# Antibody mutations at a helical surface of a Helicobacter Spx/MgsR regulator

A surface that mixes charged and hydrophobic side chains poses a chemical problem: a binder must cover the nonpolar groups without leaving nearby charges buried and unpaired. An antibody Fv faced such a site on a Spx/MgsR family transcriptional regulator from Helicobacter. All structures and changes in binding described here were computed, not measured.

Target sequence: MEAITIYGIKTCGSVQKARKYLESKNLPHEFVDWKTTPLDSSFLEWLIGEVGIEVLLNTKGATYKKLGLKERALSPAQKQQIMLEYPLLIKRPVITYKPSSTSVMQVIVGFDESRLAEVFG

Starting Fv: VH: QVQLQQSGPRLVRPSQTLSLTCAISGDSITNRGYSWSWIRQSPSRGLEWLGRTLYISISLDDYAVSVKSRITVNPDTSRNQFTLQLNSVTPEDTALYYCARVFRDTELLSHYIDYWGQGTLVTVSS VL: QSALTQPASVSGSPGQSITISCTGTSSNVGRANFVSWYQQHPDKAPKVLLYEVNERASGVSSRFSGSKSGNTASLTISGLQAEDQADYHCSSMVVFGSFVFGGGTKLTVL

A model of the two together, with the target as the first chain:
């Protein structure tokens, strides 16, 4: 298991749980805080291709509600643009890793202890 | 001290392109805490937001529906400037044009215009 | 045809309080606290007074206050002074970093 990175907001409870889970398994990881590190548009495009935009879009938070996005019937391209502008619209955590056997980057969206146990042990 | 200095022609003929430049001092166009807008003012329509550019790893550009087919706002990161191009102008495009810096905080969702250029009165007539 | 409706003019005497209304829709003013107010003296660029409905910009007197109810935001100027004679514009942010403005209100101090 190589190149584990957790993306999100440092103070988010689900992000902290994911980091603590990896630490309990002695799995080193990097953390990328979207408050201080700009979201790369190519990375977002890759994420959307891997999990789908509806899985990735955070519709339950204050940002989605305050921007009135439910009422706007946004296209997929518009959803991608607004997620670049407002990274808090992206579900957290996003966890990327490379299995030793394939070295092909994989991704998990959200904190799910059973899914993390399946992947990381 | 942030200053926005505008330049460009003050008289433009109908059907031509209106081009204005806004030079930024005291800040960088690549500062993610801000976006950069063009706004115009006329007696008949008051203040109208025309469009903006936002530089975050890529340039995001957005335009008012009323001018979307004719407008481009371009950042120039090497000169720390941004430009307005408005094509196919008519006398209805006669207005006082402002460039502006827009504060943005995407966590607190706080957005407002904190600095304005000096204004350029552009007349469109034959 | 401005997206937000303001009275064209208001007047008051020195020392009085006045209120300027700004009415929009549930899609802008009524959606969230994205309302800002700008003061514009003759031949000058606008200058921000309030943002997020009621937050004062740096250096702005506490005589300026804001509120919102439903689709209507309000700017209140207390202790009116001669220097307050200006045009006042409300605005609301819309998605994609765009703004809509009111038609402006000319305040006359008599």
């Amino acid at each position: 298991m190589e190149a584990i990175t957790i993306y999100g907001i440092k103070t988010c409870g689900s992000v902290q749980k994911a980091r603590k889970y990896l630490e309990s398994k002695n799995l080193p990881h990097e953390f990328v805080d979207w408050k201080t590190t700009p979201l790369d548009s190519s990375f977002l495009e890759w994420l959307i291709g891997e999990v789908g935009i509806e899985v990735l879009l955070n519709t339950k938070g204050a940002t989605y509600k305050k921007l009135g996005l439910k009422e706007r019937a946004l296209s997929p391209a518009q959803k991608q643009q607004i997620m670049l502008e407002y990274p808090l619209l992206i579900k957290r955590p996003v966890i990327t890793y490379k299995p030793s056997s394939t070295s092909v980057m994989q991704v998990i969206v959200g904190f799910d202890e059973s899914r993390l146990a399946e992947v990381f042990g | 001290q942030v200053q926005l200095q505008q330049s460009g022609p003050r008289l433009v003929r109908p059907s031509q392109t209106l081009s204005l430049t806004c030079a930024i001092s005291g800040d960088s166009i690549t500062n993610r805490g801000y976006s950069w807008s063009w706004i115009r003012q006329s007696p008949s329509r008051g203040l109208e937001w025309l469009g903006r550019t936002l530089y975050i790893s890529i340039s995001l550009d957005d335009y008012a529906v009323s001018v979307k087919s004719r407008i481009t706002v371009n950042p120039d990161t090497s000169r720390n400037q941004f430009t307005l191009q408005l094509n196919s102008v008519t006398p209805e495009d006669t207005a006082l044009y402002y460039c502006a810096r827009v504060f943005r905080d995407t966590e607190l969702l706080s957005h407002y215009i904190d600095y304005w250029g000096q204004g350029t009165l552009v007349t469109v007539s034959s | 045809q401005s997206a937000l409706t303001q009275p064209a003019s208001v007047s008051g005497s020195p020392g009085q309080s006045i209120t300027i209304s700004c009415t929009g829709t549930s899609s802008n003013v009524g959606r969230a606290n994205f309302v800002s107010w700008y003061q514009q003296h003759p031949d000058k660029a606008p200058k921000v007074l309030l943002y997020e409905v009621n937050e004062r910009a740096s250096g702005v007197s506490s005589r300026f206050s804001g509120s919102k109810s439903g689709n209507t935001a309000s700017l209140t100027i207390s202790g009116l002074q001669a220097e307050d004679q200006a045009d006042y514009h409300c605005s609301s942010m819309v998605v994609f970093g765009s703004f809509v403005f009111g038609g402006g209100t000319k305040l006359t101090v008599l």

HC and LC mark the antibody's heavy and light chains, and unprefixed residues belong to the target. Numbering is sequential along each chain. Each trial was made from, and compared with, the best design so far, called the parent.

## CDR-L3, CDR-H2 and CDR-L1

Trial 1 introduced LC V94->W + LC G97->R, where the original residues only grazed R72 and E85, respectively. In terms of predicted binding, the pair was a step backward from the parent. Neither new side chain engaged the target steadily, HC S57 lost its hydrogen bond to the L39 backbone, and LC F96 lost contact with Q81. The added bulk may have disturbed the fit, although neither mutation could be singled out.

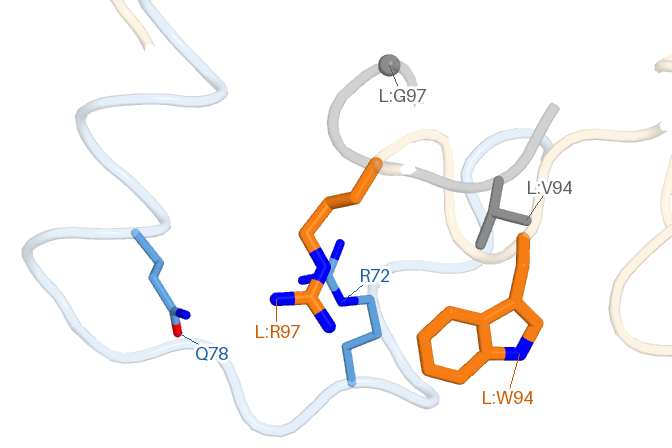
LC V94->W + LC G97->R near R72 and Q78, with the parent laid onto the new pose, old side chains in gray, new ones in orange and target residues in blue. Throughout, dashed lines are the polar contacts of just the one model drawn; a bond that most other predictions lack is treated as absent in the text.

Trial 2 combined HC S57->G + LC G97->T. The serine had hydrogen-bonded to the L39 backbone, and the glycine had brushed E85. When introduced into the parent, these mutations improved predicted binding, and both were carried forward. Neither new residue held a steady target contact, but HC L60 now reached L84. A change in loop shape was a possible cause, with the share of each mutation unresolved.

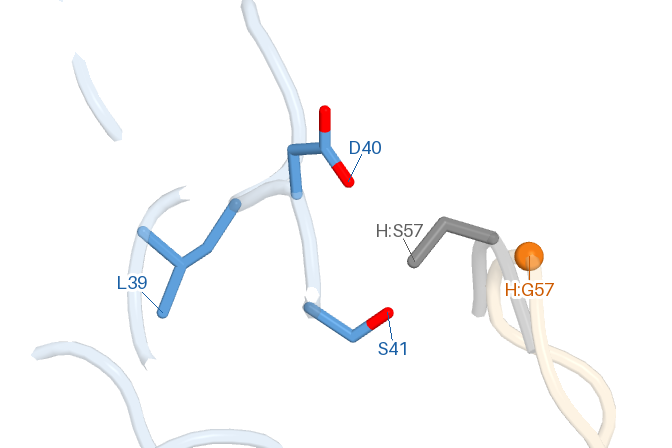
HC S57->G beside L39, D40 and S41.

Trial 3 made HC L54->I + LC R31->Y. The leucine had rested against E85, and the arginine along K66, L67 and G68. The modelled effect was a large impairment. The isoleucine still met E85, and the tyrosine kept the arginine's contacts while adding hydrogen bonds to the backbone of K65, K66 and G68. However, HC I58 came away from S41 and L84, suggesting that local gains came at a cost to the seating of CDR-H2.

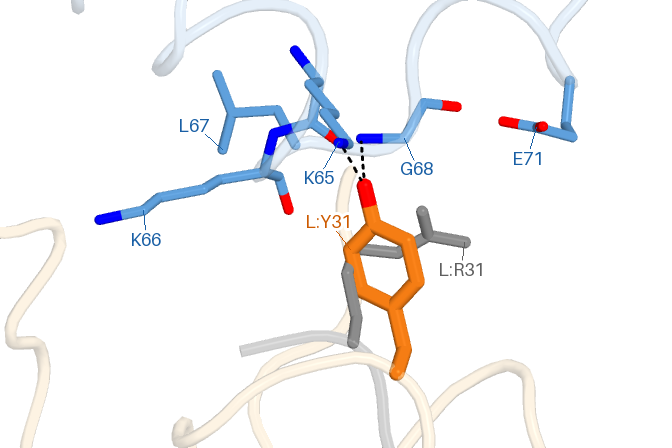
LC R31->Y with K65, K66, L67, G68 and E71.

## CDR-H2 and CDR-H3 around L84 to Y86

In trial 4, HC I58->R replaced a side chain lying against S41 and L84. The mutation was predicted to render the antibody less potent at binding than the parent. Arginine only skimmed those residues, probably because its flexible, charged side chain suited this spot less well than a compact hydrocarbon.

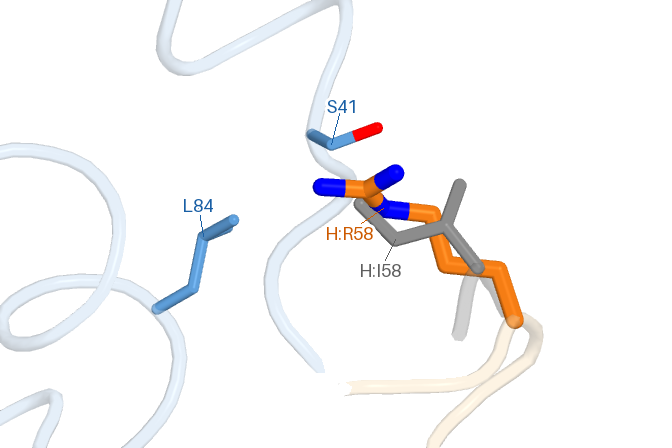
HC I58->R next to S41 and L84.

Trial 5 tested HC S59->W at a position with no lasting target contact. Predicted binding went up, and the tryptophan was kept. It made no steady contact either, while HC L60 lost touch with L84 and LC R31 with L67. The contacts did not explain the gain.

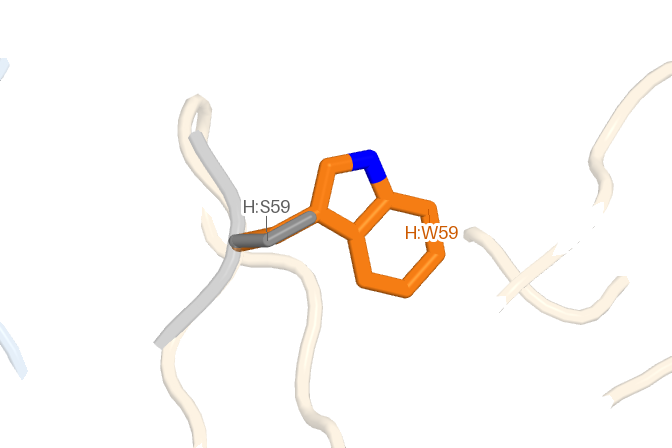
HC S59->W, with no target residue close enough to be drawn.

Trial 6, HC R52->Y, altered the salt-bridge partner of E85. The variant was expected to come out far behind the parent. Tyrosine hydrogen-bonded to E85 but could not balance its charge, which likely accounted for much of the loss. The hydrogen bond from HC D62 to Q81 and the contact of LC F96 with L74 also disappeared.

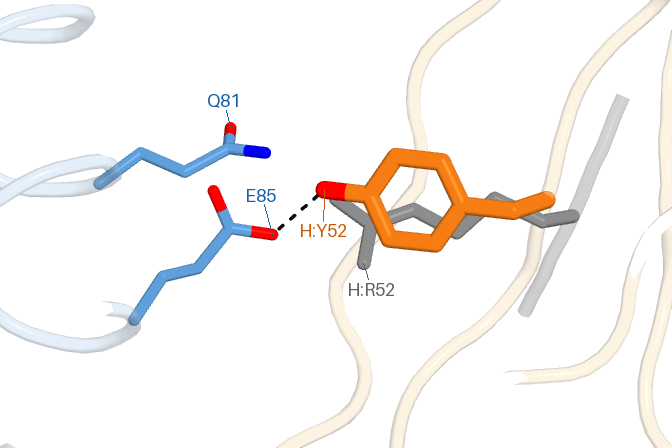
HC R52->Y with Q81 and E85.

Trial 7 paired HC L54->V + HC R104->H. The leucine had leaned on E85, and the arginine had hydrogen-bonded to that residue's backbone. For computed binding, this was a step back from the parent. The shorter valine scarcely reached E85, although the histidine touched and hydrogen-bonded to it, and HC L60 and HC T106 also met it. These gains apparently did not offset the separation of HC I58 from S41, HC D62 from Q81 and LC V95 from I82.

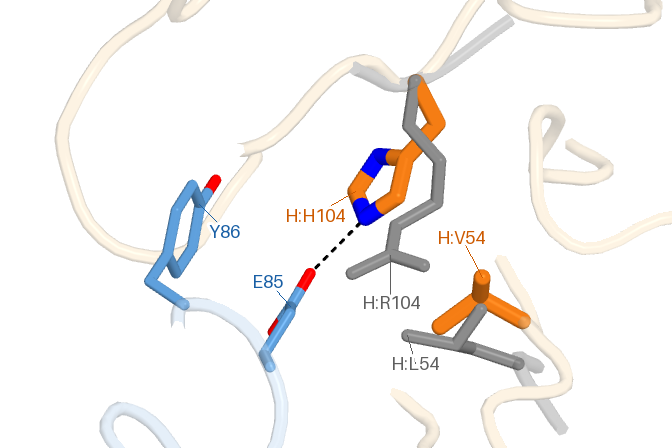
HC L54->V + HC R104->H near E85 and Y86.

In trial 8, HC T106->H changed a residue nestled against Y86. Placed in the parent, it greatly impaired predicted binding. Histidine made only glancing contact with E85, Y86 and P87, and HC D62 lost its bond to Q81. The ring was perhaps too large for the space that threonine had occupied.

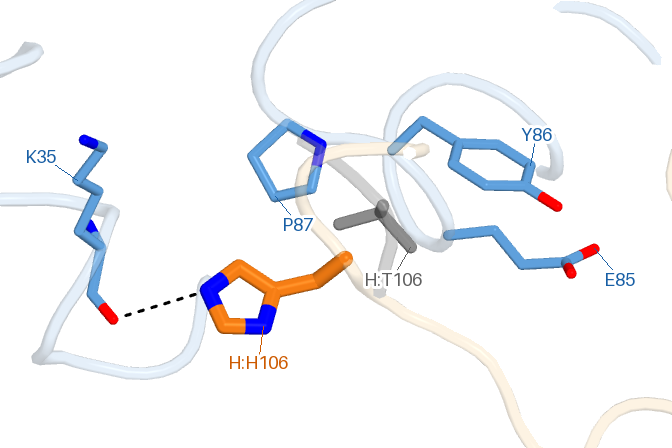
HC T106->H among K35, E85, Y86 and P87.

## The surface from K66 to Y86

Trial 9 introduced LC M93->F, where methionine had lightly touched L67 and Y86. The prediction was an improvement, and the mutation joined the parent. Phenylalanine touched the same residues just as lightly, so the contacts offered no explanation. Its rigid ring may have supported the surrounding loops.

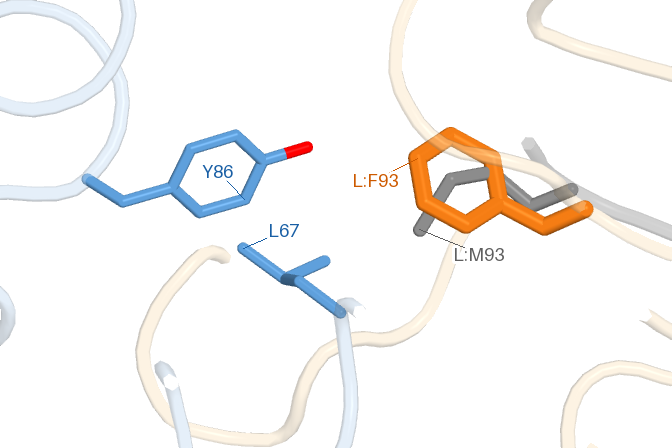
LC M93->F near L67 and Y86.

Trial 10 combined HC L60->H + HC R104->H, replacing a leucine that lay against Q81 and the arginine bonded to the E85 backbone. The pair was predicted to make the antibody a weaker binder than the parent. HC H60 kept the Q81 contact and added a hydrogen bond, but HC H104 only grazed E85 and Y86. Despite new backbone hydrogen bonds involving K66 and G68, HC D62 lost Q81, HC T106 lost Y86, HC E107 lost L88, and LC R31 approached the like-charged R72. A loosened CDR-H3 was a plausible cause, though neither mutation was tested alone.

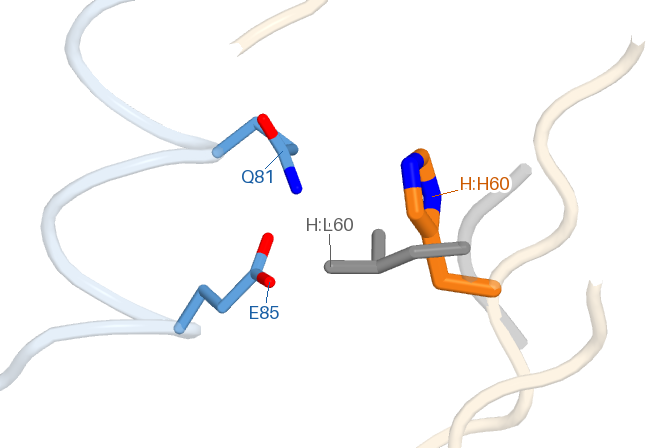
HC L60->H beside Q81 and E85.

Trial 11 made LC V95->D. The valine had sat among L67, R72 and I82, with a backbone hydrogen bond to R72. Modelled binding went down sharply. Aspartate formed a salt bridge with R72 but gave up L67 and I82, even as LC F34 and LC F96 closed in on L67. The ion pair probably could not repay the cost of placing a charge among nonpolar groups.

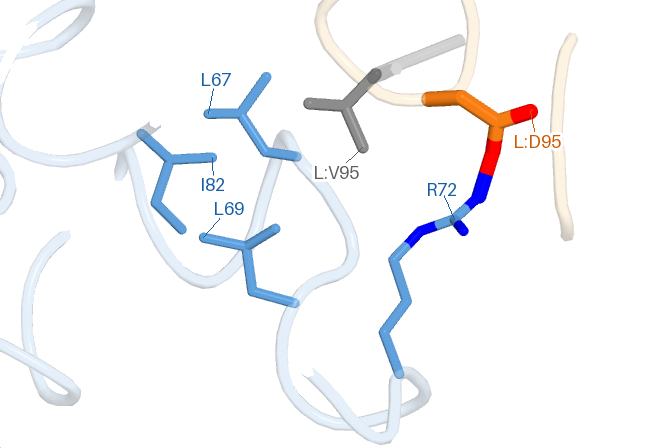
LC V95->D with L67, L69, R72 and I82.

Trial 12, LC F34->E, removed a ring resting on K66. The variant was expected to come out about level with the parent, and it was not carried forward. Glutamate found no steady partner, despite the nearby lysine. HC L109 and LC R31 gained contact with L67, and LC R31 traded a salt bridge to E71 for a hydrogen bond to the K66 backbone. Meanwhile LC A32 left K66 and LC V95 stopped leaning on R72, so gains and losses may have cancelled.

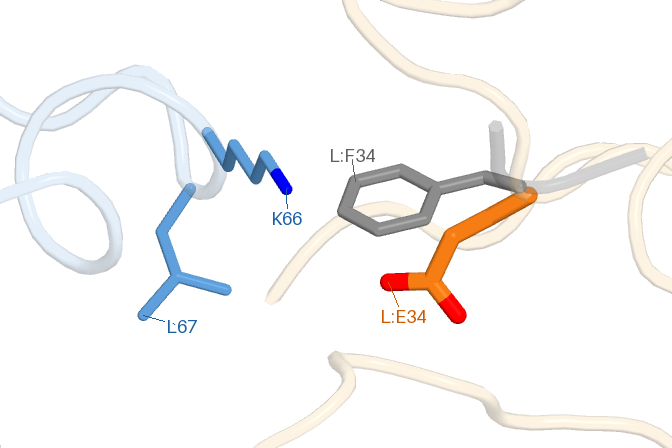
LC F34->E beside K66 and L67.

## The aliphatic residues of CDR-H2

In trial 13, HC L54->K replaced the leucine lying against E85. In predicted binding, it was a step down from the parent. Lysine only brushed E85 and formed no salt bridge. HC R104 made that bridge and reached Y86, and HC L60 shifted from Q81 to E85, while HC I58 lost S41 and HC D62 lost Q81. Together with the isoleucine and valine variants, this suggested that leucine's shape mattered more here than a complementary charge.

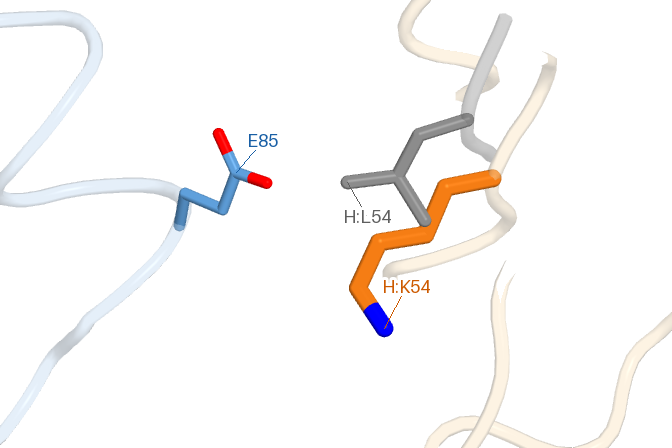
HC L54->K next to E85.

Trial 14, HC I58->V, shortened the side chain touching S41 and L84. Introduced into the parent, it had essentially no effect on predicted binding and was not retained. Valine kept S41 but no longer reached L84. Given the arginine result, a compact nonpolar residue against S41 appeared sufficient.

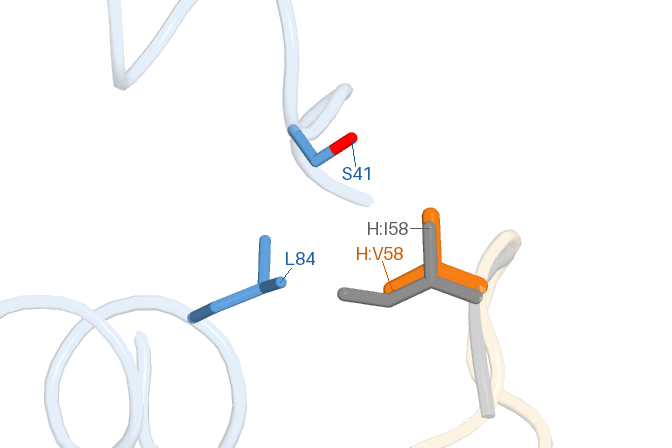
HC I58->V with S41 and L84.

## The whole interface

The best design arose in trial 9 and carried HC S57->G + HC S59->W + LC M93->F + LC G97->T. It was predicted to bind far better than the starting Fv, and its interface was modelled with confidence.

Final Fv: VH: QVQLQQSGPRLVRPSQTLSLTCAISGDSITNRGYSWSWIRQSPSRGLEWLGRTLYIGIWLDDYAVSVKSRITVNPDTSRNQFTLQLNSVTPEDTALYYCARVFRDTELLSHYIDYWGQGTLVTVSS VL: QSALTQPASVSGSPGQSITISCTGTSSNVGRANFVSWYQQHPDKAPKVLLYEVNERASGVSSRFSGSKSGNTASLTISGLQAEDQADYHCSSFVVFTSFVFGGGTKLTVL

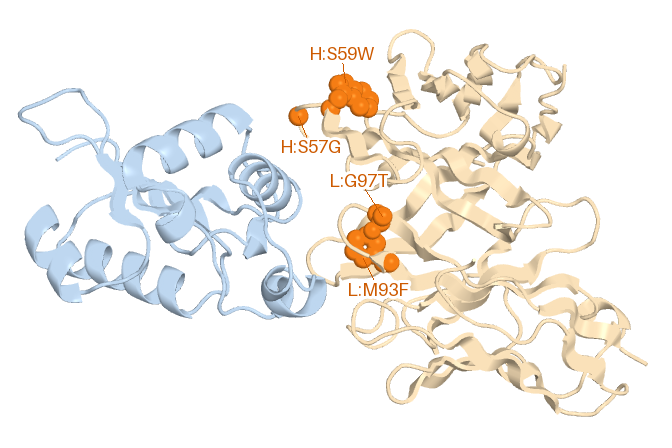
The final complex, with the target in pale blue, the antibody in pale orange and side chains that differ from the start as orange spheres.

The predictions favored a positive charge at HC R52 to pair with E85, leucine at HC L54 beside it, and a small side chain at HC T106 against Y86. They also favored compact hydrophobic residues at LC V95, between L67 and I82, and at HC I58, where valine served about as well. The final model further included HC E107 paired with K35, HC L109 and HC H111 against Y86, and LC F96 against L74 and I82, none of which was varied. Arginine appeared the safer choice at HC R104 and LC R31, although these were changed only alongside other mutations, whereas LC F34 tolerated glutamate.

The predictions disfavored removing the charge at HC R52, enlarging HC T106, or placing charges at HC L54, HC I58 or LC V95, even with an opposite charge nearby. Every variant that lost the hydrogen bond from HC D62 to Q81 also fell behind. The predicted gains came from loop positions with little direct target contact, in variants that left the main contacting side chains unchanged.